User: This antibody Fv covers a surface of strands and adjoining loops on the bacterial small ribosomal subunit protein uS17.

Target: MERGRRKVRVGRVVSNKMDKTIVVSVEDFVRHPLYNKPVKRTKKFKAHDENNVCSIGDRVRIMETRPLSKDKRFRLVDVIEKVK

Starting design: VH: QVQLVQSGAEVKKPGSSVKVSCKASGGTSKFVRYSWVRQAPGQGLEYLGYISPYVGFINYNEKFKGRVTITADKSTSTAYMELSSLRSEDTAVYYCARTDTSYTPNGEYKEVWGQGTMVTVSS VL: DVVMTQSPLSLPVTLGQPASISCRSSQSLVDSFGNTYLNWFQQRPGQSPRRLIYKASNRASGVPDRFSGSGSGTDFTLKISRVEAEDVGVYYCMQDFEYPETFGQGTKLEIK

Structure prediction before any mutation:
């Protein structure tokens, strides 16, 4: 992990049940080492939503931060698209 | 419908600080971003950072190494940018922009710009 | 930082003729949903910047349809199908995919 680097992710909110916490589903592609083909992977990240502004289905940008709790290492940066 | 009015021009000495204000009127959206962009005379645009007051997030261009502080007052709908340890190369017009960050699919980018604030740093 | 490179930097155009401005990013600007975070701005002489195009190809409100954006990945183009006198100014591409947001160097459009 590079010092000072903060990773940004874009994904969909899949849970907002916890106070000041959202779960964001992020898709990416990884290269299979033997077949050299892109394979889609979905990861979920807990992110801090200080003001509880997110709804399930929102598209959001989250940024890696110092751990805010045991499993929460991201924070909400933007709500890119609100669910209709 | 939204208008942004920035504070007036300033002349500053090297080593001092300047704080530029950006007051919004006419807007009702909570999901807004106040961005700060500067333009040195005859030069292009350079991004300083932004604040999303209701999201509770602030982001800075690392180039300024903590010389920039961006704040907002939600009760007055006013954003502020403070630049410290001023140098002659900080002479520029400083613009604020207010963007609705919560548009729907196929929704329009709703954005307004302030008139700009000239900051001149001279000895 | 993502580097945005525009060409040409100066673009003299005959009134009524088409104009084309290129912008290249140092990395892909496409997210996992297929959205492209490339924007075009116009700055008329003595005025504040104005967003023309967002998400590579969408015109902002009030932008005439003679302006169009295209491209994907790292190579983008702004086209003006028929240049008018009011189009004089400097045009900037800008990415808002990765922080900090960065602008191209600008392209000055002039009527010759």
């Amino acid at each position: 992990m590079e010092r000072g680097r903060r990773k940004v992710r874009v994904g969909r909110v899949v849970s907002n049940k916890m106070d000041k916490t959202i779960v964001v589903s992020v898709e990416d592609f990884v290269r299979h080492p033997l077949y050299n083909k892109p394979v889609k992977r979905t990861k979920k990240f807990k992110a801090h939503d200080e003001n509880n502004v997110c709804s399930i289905g929102d598209r959001v940008r989250i940024m890696e931060t110092r751990p805010l709790s045991k499993d929460k290492r991201f924070r909400l940066v933007d709500v890119i698209e609100k669910v209709k | 419908q939204v208008q942004l009015v920035q504070s007036g021009a300033e002349v500053k000495k090297p080593g001092s600080s300047v704080k530029v204000s950006c007051k919004a009127s006419g807007g009702t959206s909570k999901f807004v971003r106040y961005s700060w962009v500067r333009q040195a005379p005859g030069q292009g645009l350079e991004y300083l950072g932004y604040i999303s007051p209701y999201v509770g997030f602030i982001n800075y261009n690392e180039k300024f190494k903590g010389r920039v502080t961006i704040t907002a007052d939600k009760s007055t709908s006013t954003a502020y940018m403070e630049l410290s340890s001023l140098r002659s190369e900080d002479t520029a017009v400083y613009y604020c922009a207010r963007t609705d960050t919560s548009y729907t699919p196929n929704g329009e980018y709703k954005e307004v710009w302030g008139q700009g604030t000239m900051v001149t740093v001279s000895s | 930082d993502v580097v945005m490179t525009q060409s040409p930097l100066s673009l003299p155009v005959t009134l009524g003729q088409p104009a084309s401005i290129s912008c290249r990013s140092s990395q892909s600007l496409v997210d996992s949903f297929g959205n492209t975070y490339l924007n075009w701005f116009q700055q008329r002489p003595g005025q504040s910047p104005r967003r023309l195009i967002y998400k590579a190809s969408n015109r902002a409100s009030g932008v005439p349809d003679r302006f169009s954006g295209s491209g994907s990945g790292t190579d983008f183009t702004l086209k003006i199908s028929r240049v008018e006198a009011e189009d004089v100014g400097v045009y900037y591409c800008m990415q808002d995919f990765e922080y900090p947001e960065t602008f191209g160097q600008g392209t000055k459009l002039e009527i010759k």

What does that surface offer?

Expert: Hydrophobic V10, M63, V77, V79 and I80 lie among charged R59, R61, D78, E81 and K82. Residues without a chain label are the target's, and numbering runs sequentially along each chain. All structures and binding changes here are computed, not measured.

User: What does heavy-chain R33→K + light-chain S32→Y do?

Expert: The CDR-H1 arginine forms a salt bridge with D78 but sits near positive R61; the CDR-L1 serine rests against E27. Predicted affinity hardly moves, so the parent, meaning the best design so far, stays. The lysine only grazes D78 while the tyrosine reaches V26 and E27, so a loss and a gain may cancel.

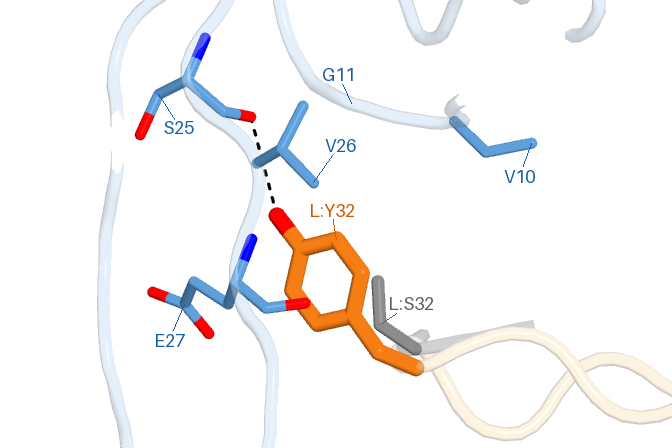
Light-chain S32→Y near V26 and E27, with the old side chain gray, the new orange and target residues blue. Only one of the repeated predictions is pictured each time, with dashes for its possible hydrogen bonds; the text follows the consensus of the predictions, so the two can differ.

User: And heavy-chain Y50→H + heavy-chain V55→F + light-chain Y99→N?

Expert: In CDR-H2, the tyrosine skims V77 and D78, and the valine meets L76. The CDR-L3 tyrosine contacts V8, R61, M63 and V77 and hydrogen-bonds to D78. This step scores about level with the parent and is not kept. Its pose is too uncertain to interpret.

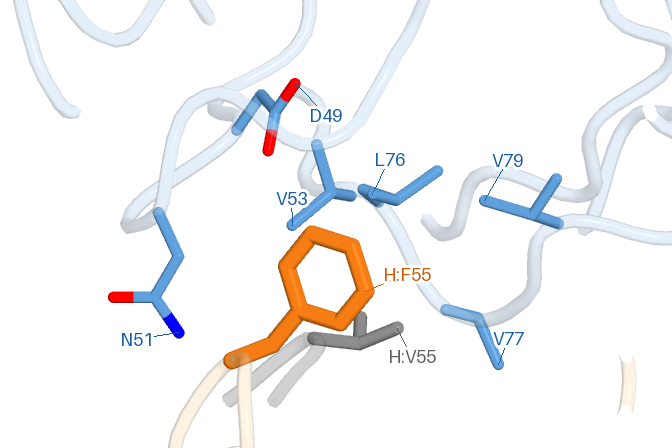
Heavy-chain V55→F near L76, overlaid on the parent's pose.

User: What about heavy-chain R33→H + light-chain Y37→V?

Expert: The arginine pairs with D78; the CDR-L1 tyrosine brushes R59, R61 and I80. Predicted affinity falls. No reliable pose emerges, though a mostly neutral histidine would probably lose the salt bridge.

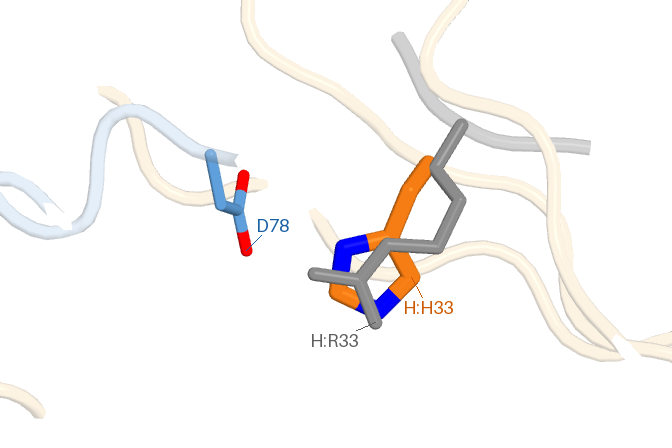
Heavy-chain R33→H beside D78.

User: How does heavy-chain S52→E + light-chain Y99→D fare?

Expert: The CDR-H2 serine lightly touches V77 and D78, both contacted by the tyrosine. The pair is predicted to destabilize the complex. The pose is uncertain, but D78 could repel the added carboxylates.

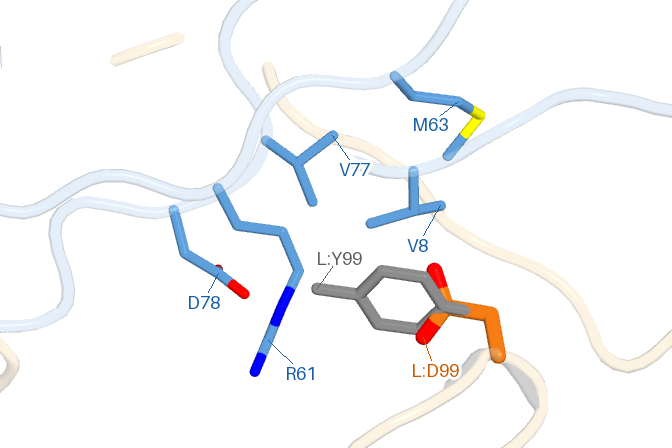
Light-chain Y99→D near R61, M63 and D78, overlaid on the parent's pose.

User: And heavy-chain T101→V + heavy-chain S102→V?

Expert: Both CDR-H3 residues graze V79, the threonine also I80 and the serine K82. Predicted affinity rises sharply, and this becomes the parent. Heavy-chain V101 nestles against V79, E81 and K82, while heavy-chain V102 makes a backbone-to-backbone hydrogen bond with K82. Valine favors extended backbones, which may help the loop lie along the target, though neither replacement is tested alone.

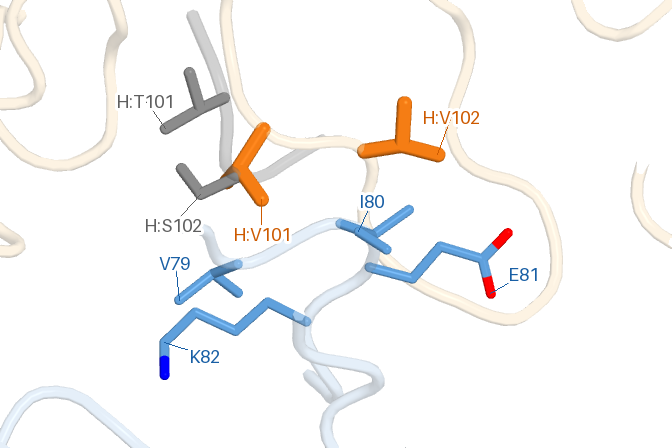
Heavy-chain T101→V + heavy-chain S102→V along V79 to K82.

User: What comes of heavy-chain T104→D + light-chain N35→E?

Expert: The CDR-H3 threonine touches E81 and pairs backbones with K82; the CDR-L1 asparagine leans on R59. The variant underperforms in silico. The aspartate keeps the backbone bond but puts negative charge beside E81, a likely penalty, and the glutamate scarcely reaches R59.

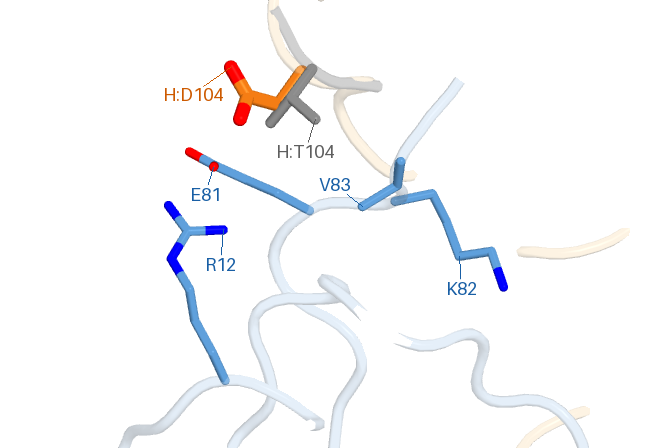
Heavy-chain T104→D near E81 and K82.

User: And heavy-chain F31→Y + heavy-chain V101→T?

Expert: The CDR-H1 phenylalanine contacts K82, and the valine V79, E81 and K82. This scores below the parent. The pose shifts: the tyrosine adds V79, while the threonine meets D78 and hydrogen-bonds to the V79 backbone. CDR-H2 contacts also rearrange, leaving the cause unclear.

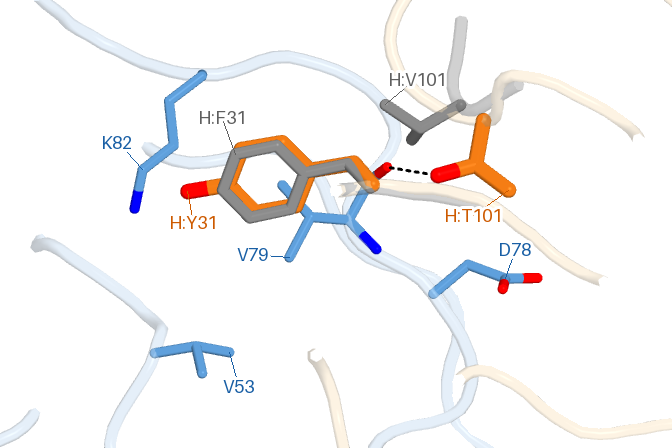
Heavy-chain F31→Y + heavy-chain V101→T near D78, V79 and K82, with the parent overlaid on the new pose.

User: What about heavy-chain Y103→W + heavy-chain T104→Y?

Expert: In CDR-H3, the tyrosine lies against K82 and K84, and the threonine against E81. Predicted affinity is essentially unchanged, and the parent stays. Those contacts and the backbone bond to K82 persist, and tryptophan adds V83, so extra bulk seems merely tolerated.

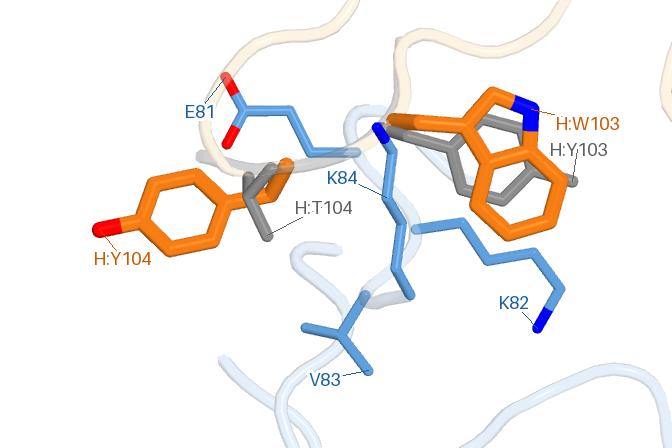
Heavy-chain Y103→W + heavy-chain T104→Y along E81 to K84.

User: And heavy-chain Y50→I + heavy-chain F57→T + heavy-chain V102→S?

Expert: The tyrosine bonds to the V77 backbone, the CDR-H2 phenylalanine covers M63, R75 and V77, and the valine pairs with K82. The result is expected to be a weaker binder. Isoleucine makes no lasting contact, threonine holds only V77, and the backbone bonds from heavy-chain positions 102 and 104 to K82 disappear. Any of these losses could matter.

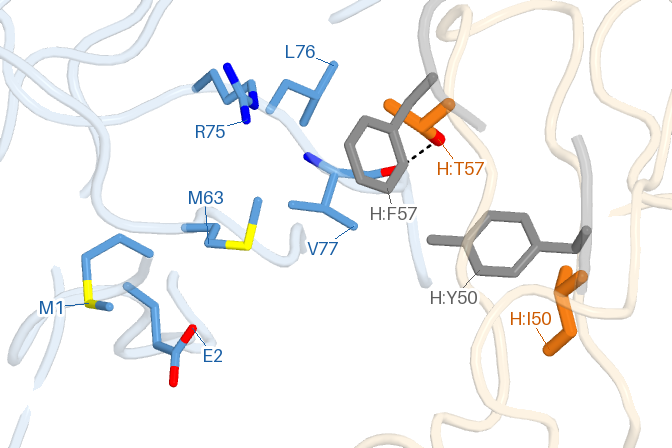
Heavy-chain Y50→I + heavy-chain F57→T near M63, R75 and V77.

User: How about heavy-chain V101→T + light-chain Y99→F?

Expert: The valine sits against V79, E81 and K82, and the tyrosine against M63. Predicted affinity falls. In a shifted pose, threonine engages D78 and the V79 backbone, while phenylalanine keeps M63 and adds R6. Contacts are both gained and lost, without an obvious explanation.

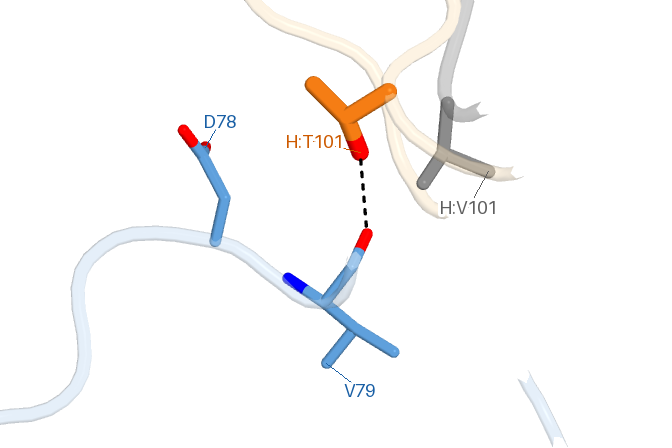
Heavy-chain V101→T near D78 and V79, with the parent overlaid on the new pose.

User: And heavy-chain G56→R + heavy-chain V101→A + light-chain D31→L?

Expert: The CDR-H2 glycine's backbone bonds to R75, the valine contacts V79, E81 and K82, and the CDR-L1 aspartate skims V10 and R59. This step underperforms in silico. The pose moves, with arginine bonding to N51, alanine keeping only V79, and leucine grazing R9 and D28. Thinner packing and the lost R75 bond may contribute.

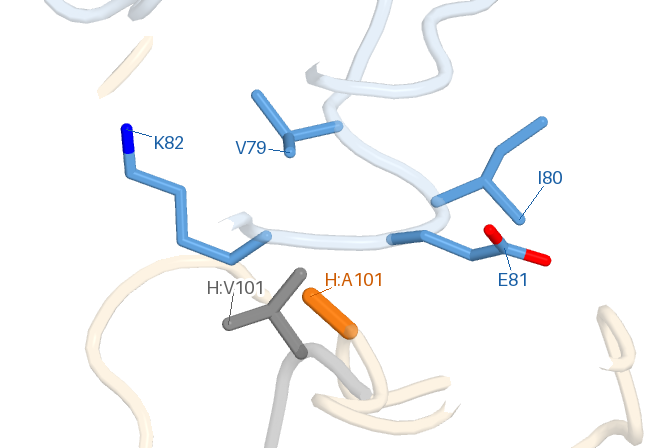
Heavy-chain V101→A beside V79 to K82.

User: What does heavy-chain V102→I + light-chain S32→N + light-chain D96→Y do?

Expert: The valine bonds to K82, the serine to E27 and the CDR-L3 aspartate to R61, each bond involving backbone. The variant scores below the parent. These bonds survive, so the cost may be indirect: heavy-chain Y50 loses its V77 bond, and heavy-chain Y54 its V79 contact.

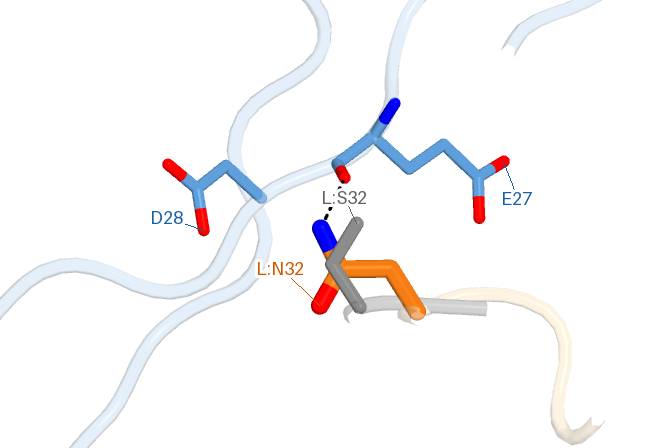
Light-chain S32→N near E27 and D28.

User: And light-chain F33→R + light-chain Y37→E?

Expert: In CDR-L1, the phenylalanine covers V10, G11 and E27, while the tyrosine brushes V10, R59, R61 and I80. Predicted affinity falls steeply. There is no dependable pose, but swapping aromatic rings for charges near hydrophobic V10 is plausibly costly.

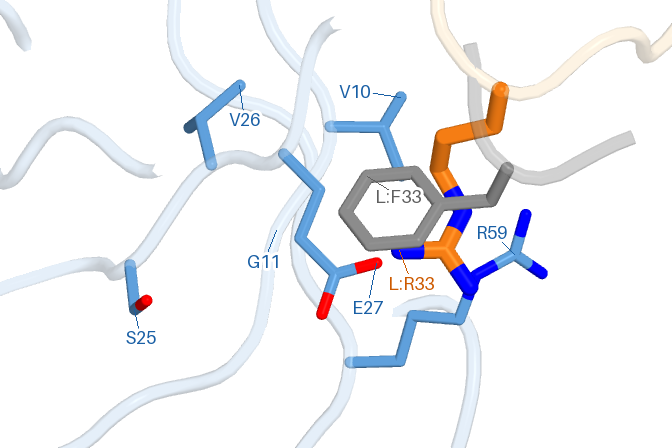
Light-chain F33→R near V10, G11 and E27.

User: What about heavy-chain T104→L + light-chain D31→S?

Expert: The threonine contacts E81 and the K82 backbone; the aspartate just reaches V10 and R59. This is expected to be a much weaker binder. Leucine preserves both contacts, but serine disengages. Light-chain K55 loses a salt bridge with E81 and heavy-chain G56 its R75 bond, which may explain part of the drop.

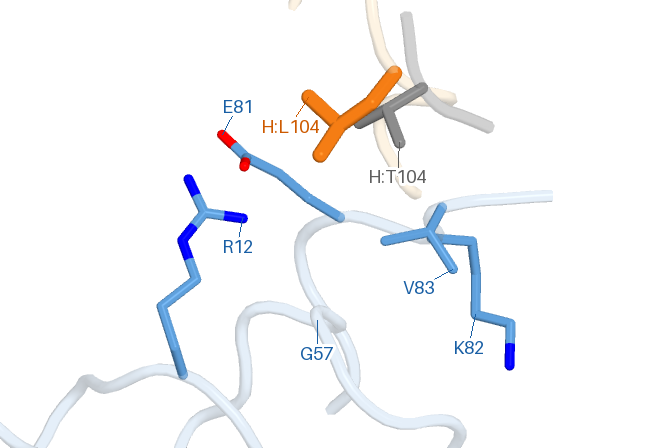
Heavy-chain T104→L near E81 and K82.

User: And heavy-chain V101→T + heavy-chain Y109→Q + light-chain N35→D?

Expert: The valine touches V79, E81 and K82, the CDR-H3 tyrosine has no stable target contact, and the asparagine meets R59. The combination outperforms the parent in silico and replaces it. Threonine again engages D78 and the V79 backbone, glutamine grazes I80, and aspartate lies just within reach of R59. Heavy-chain Y103 gains a backbone pairing with I80. Since the same threonine appears in two losing steps, its companions may make the difference, perhaps through that pairing or attraction to R59.

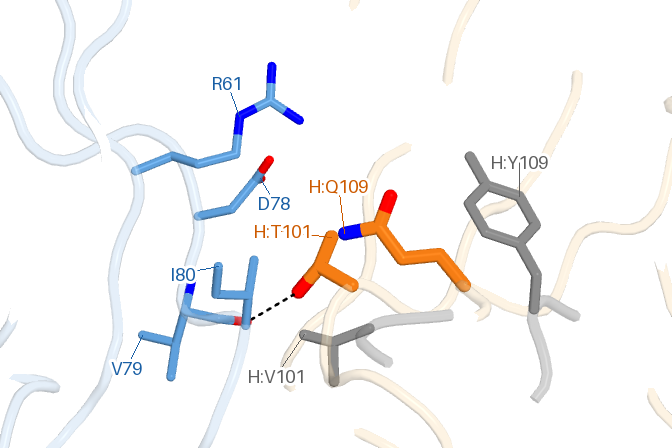
Heavy-chain V101→T + heavy-chain Y109→Q near D78, V79 and I80, with the parent overlaid on the new pose.

User: How does heavy-chain Y54→W + heavy-chain F57→L + light-chain D35→Y fare?

Expert: The CDR-H2 tyrosine touches V53 and bonds through its backbone to N51, the phenylalanine spans M63, R75 and V77, and the aspartate skims R59. These replacements are predicted to destabilize the complex. Tryptophan loses V53, leucine loses M63 and the new tyrosine leaves R59, suggesting poorer fit and charge pairing.

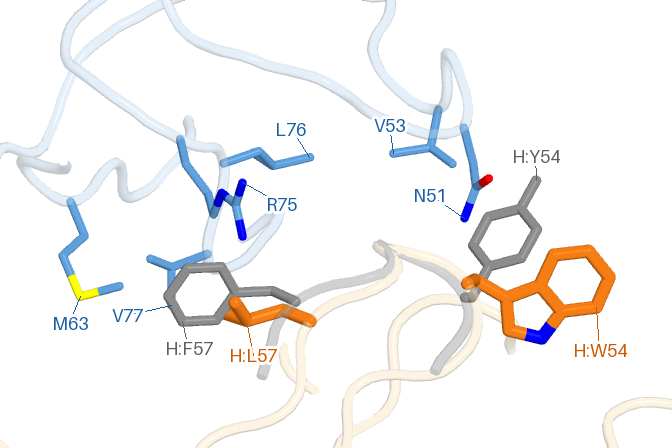
Heavy-chain Y54→W + heavy-chain F57→L near V53, M63 and V77.

User: And light-chain S32→N + light-chain F97→V?

Expert: The serine bonds to the E27 backbone, and the CDR-L3 phenylalanine brushes V8. Predicted affinity holds about steady, so the parent stays. Asparagine adds a bond to the V10 backbone and valine still brushes V8, but light-chain Y99 loses its R61 bond, possibly an even trade.

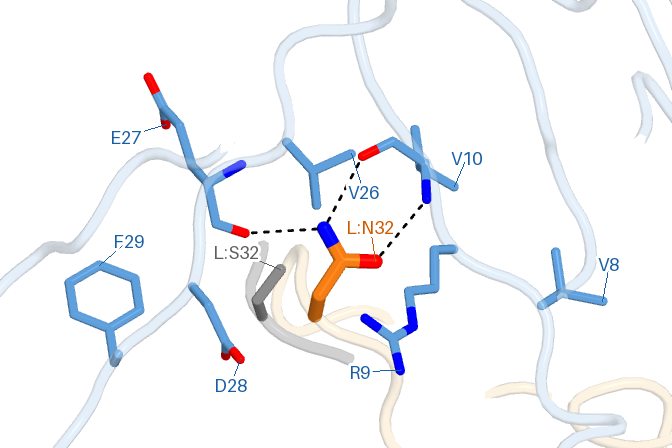
Light-chain S32→N near V10 and E27.

User: What about heavy-chain Y50→V + light-chain Y99→L?

Expert: The heavy-chain tyrosine rests on V77; the light-chain one contacts V8 and M63 and bonds to R61. The pair is predicted to stabilize the complex and is kept. Valine makes no lasting contact and leucine retains only M63. However, the backbones of heavy-chain I58 and light-chain F97 now bond to R75 and R61 respectively, and light-chain D31 settles against V10. Together, the smaller hydrophobic side chains may let neighboring loops seat closer.

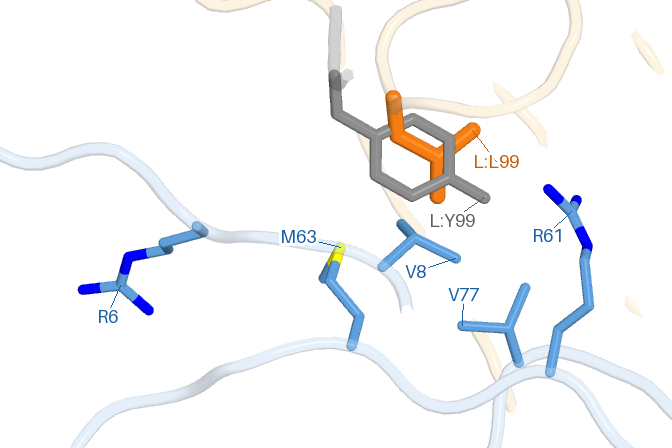
Light-chain Y99→L near V8, R61 and M63.

User: Which design ranks highest, and what does this target want?

Expert: That variant does, scoring far above the start: VH: QVQLVQSGAEVKKPGSSVKVSCKASGGTSKFVRYSWVRQAPGQGLEYLGVISPYVGFINYNEKFKGRVTITADKSTSTAYMELSSLRSEDTAVYYCARTDTVYTPNGEQKEVWGQGTMVTVSS VL: DVVMTQSPLSLPVTLGQPASISCRSSQSLVDSFGDTYLNWFQQRPGQSPRRLIYKASNRASGVPDRFSGSGSGTDFTLKISRVEAEDVGVYYCMQDFELPETFGQGTKLEIK

It carries heavy-chain Y50→V + heavy-chain S102→V + heavy-chain Y109→Q + light-chain N35→D + light-chain Y99→L.

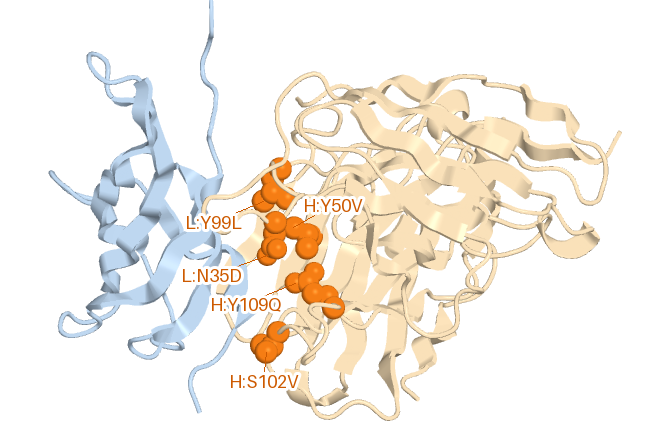
The final complex, with the target pale blue, the binder pale orange and side chains that differ from the start as orange spheres.

Because the replacements come in groups, individual preferences are inferences. The predictions favor aromatic cover for two patches: light-chain F33 over V10 and G11, and heavy-chain F57 over M63, R75 and V77. They favor a CDR-H3 running along D78 to K82, with heavy-chain T101 and Y103 bonding to the target's backbone and heavy-chain V102 against K82. Opposite charges complete the modelled interface: heavy-chain R33 with D78, light-chain D35 with R59, and light-chain E98 with K7. Smaller aliphatic side chains suit heavy-chain position 50 and light-chain position 99 as a pair.

The predictions disfavor adding acidic side chains near D78 or E81, stripping the rings from those two patches, and disturbing the backbone pairing along CDR-H3.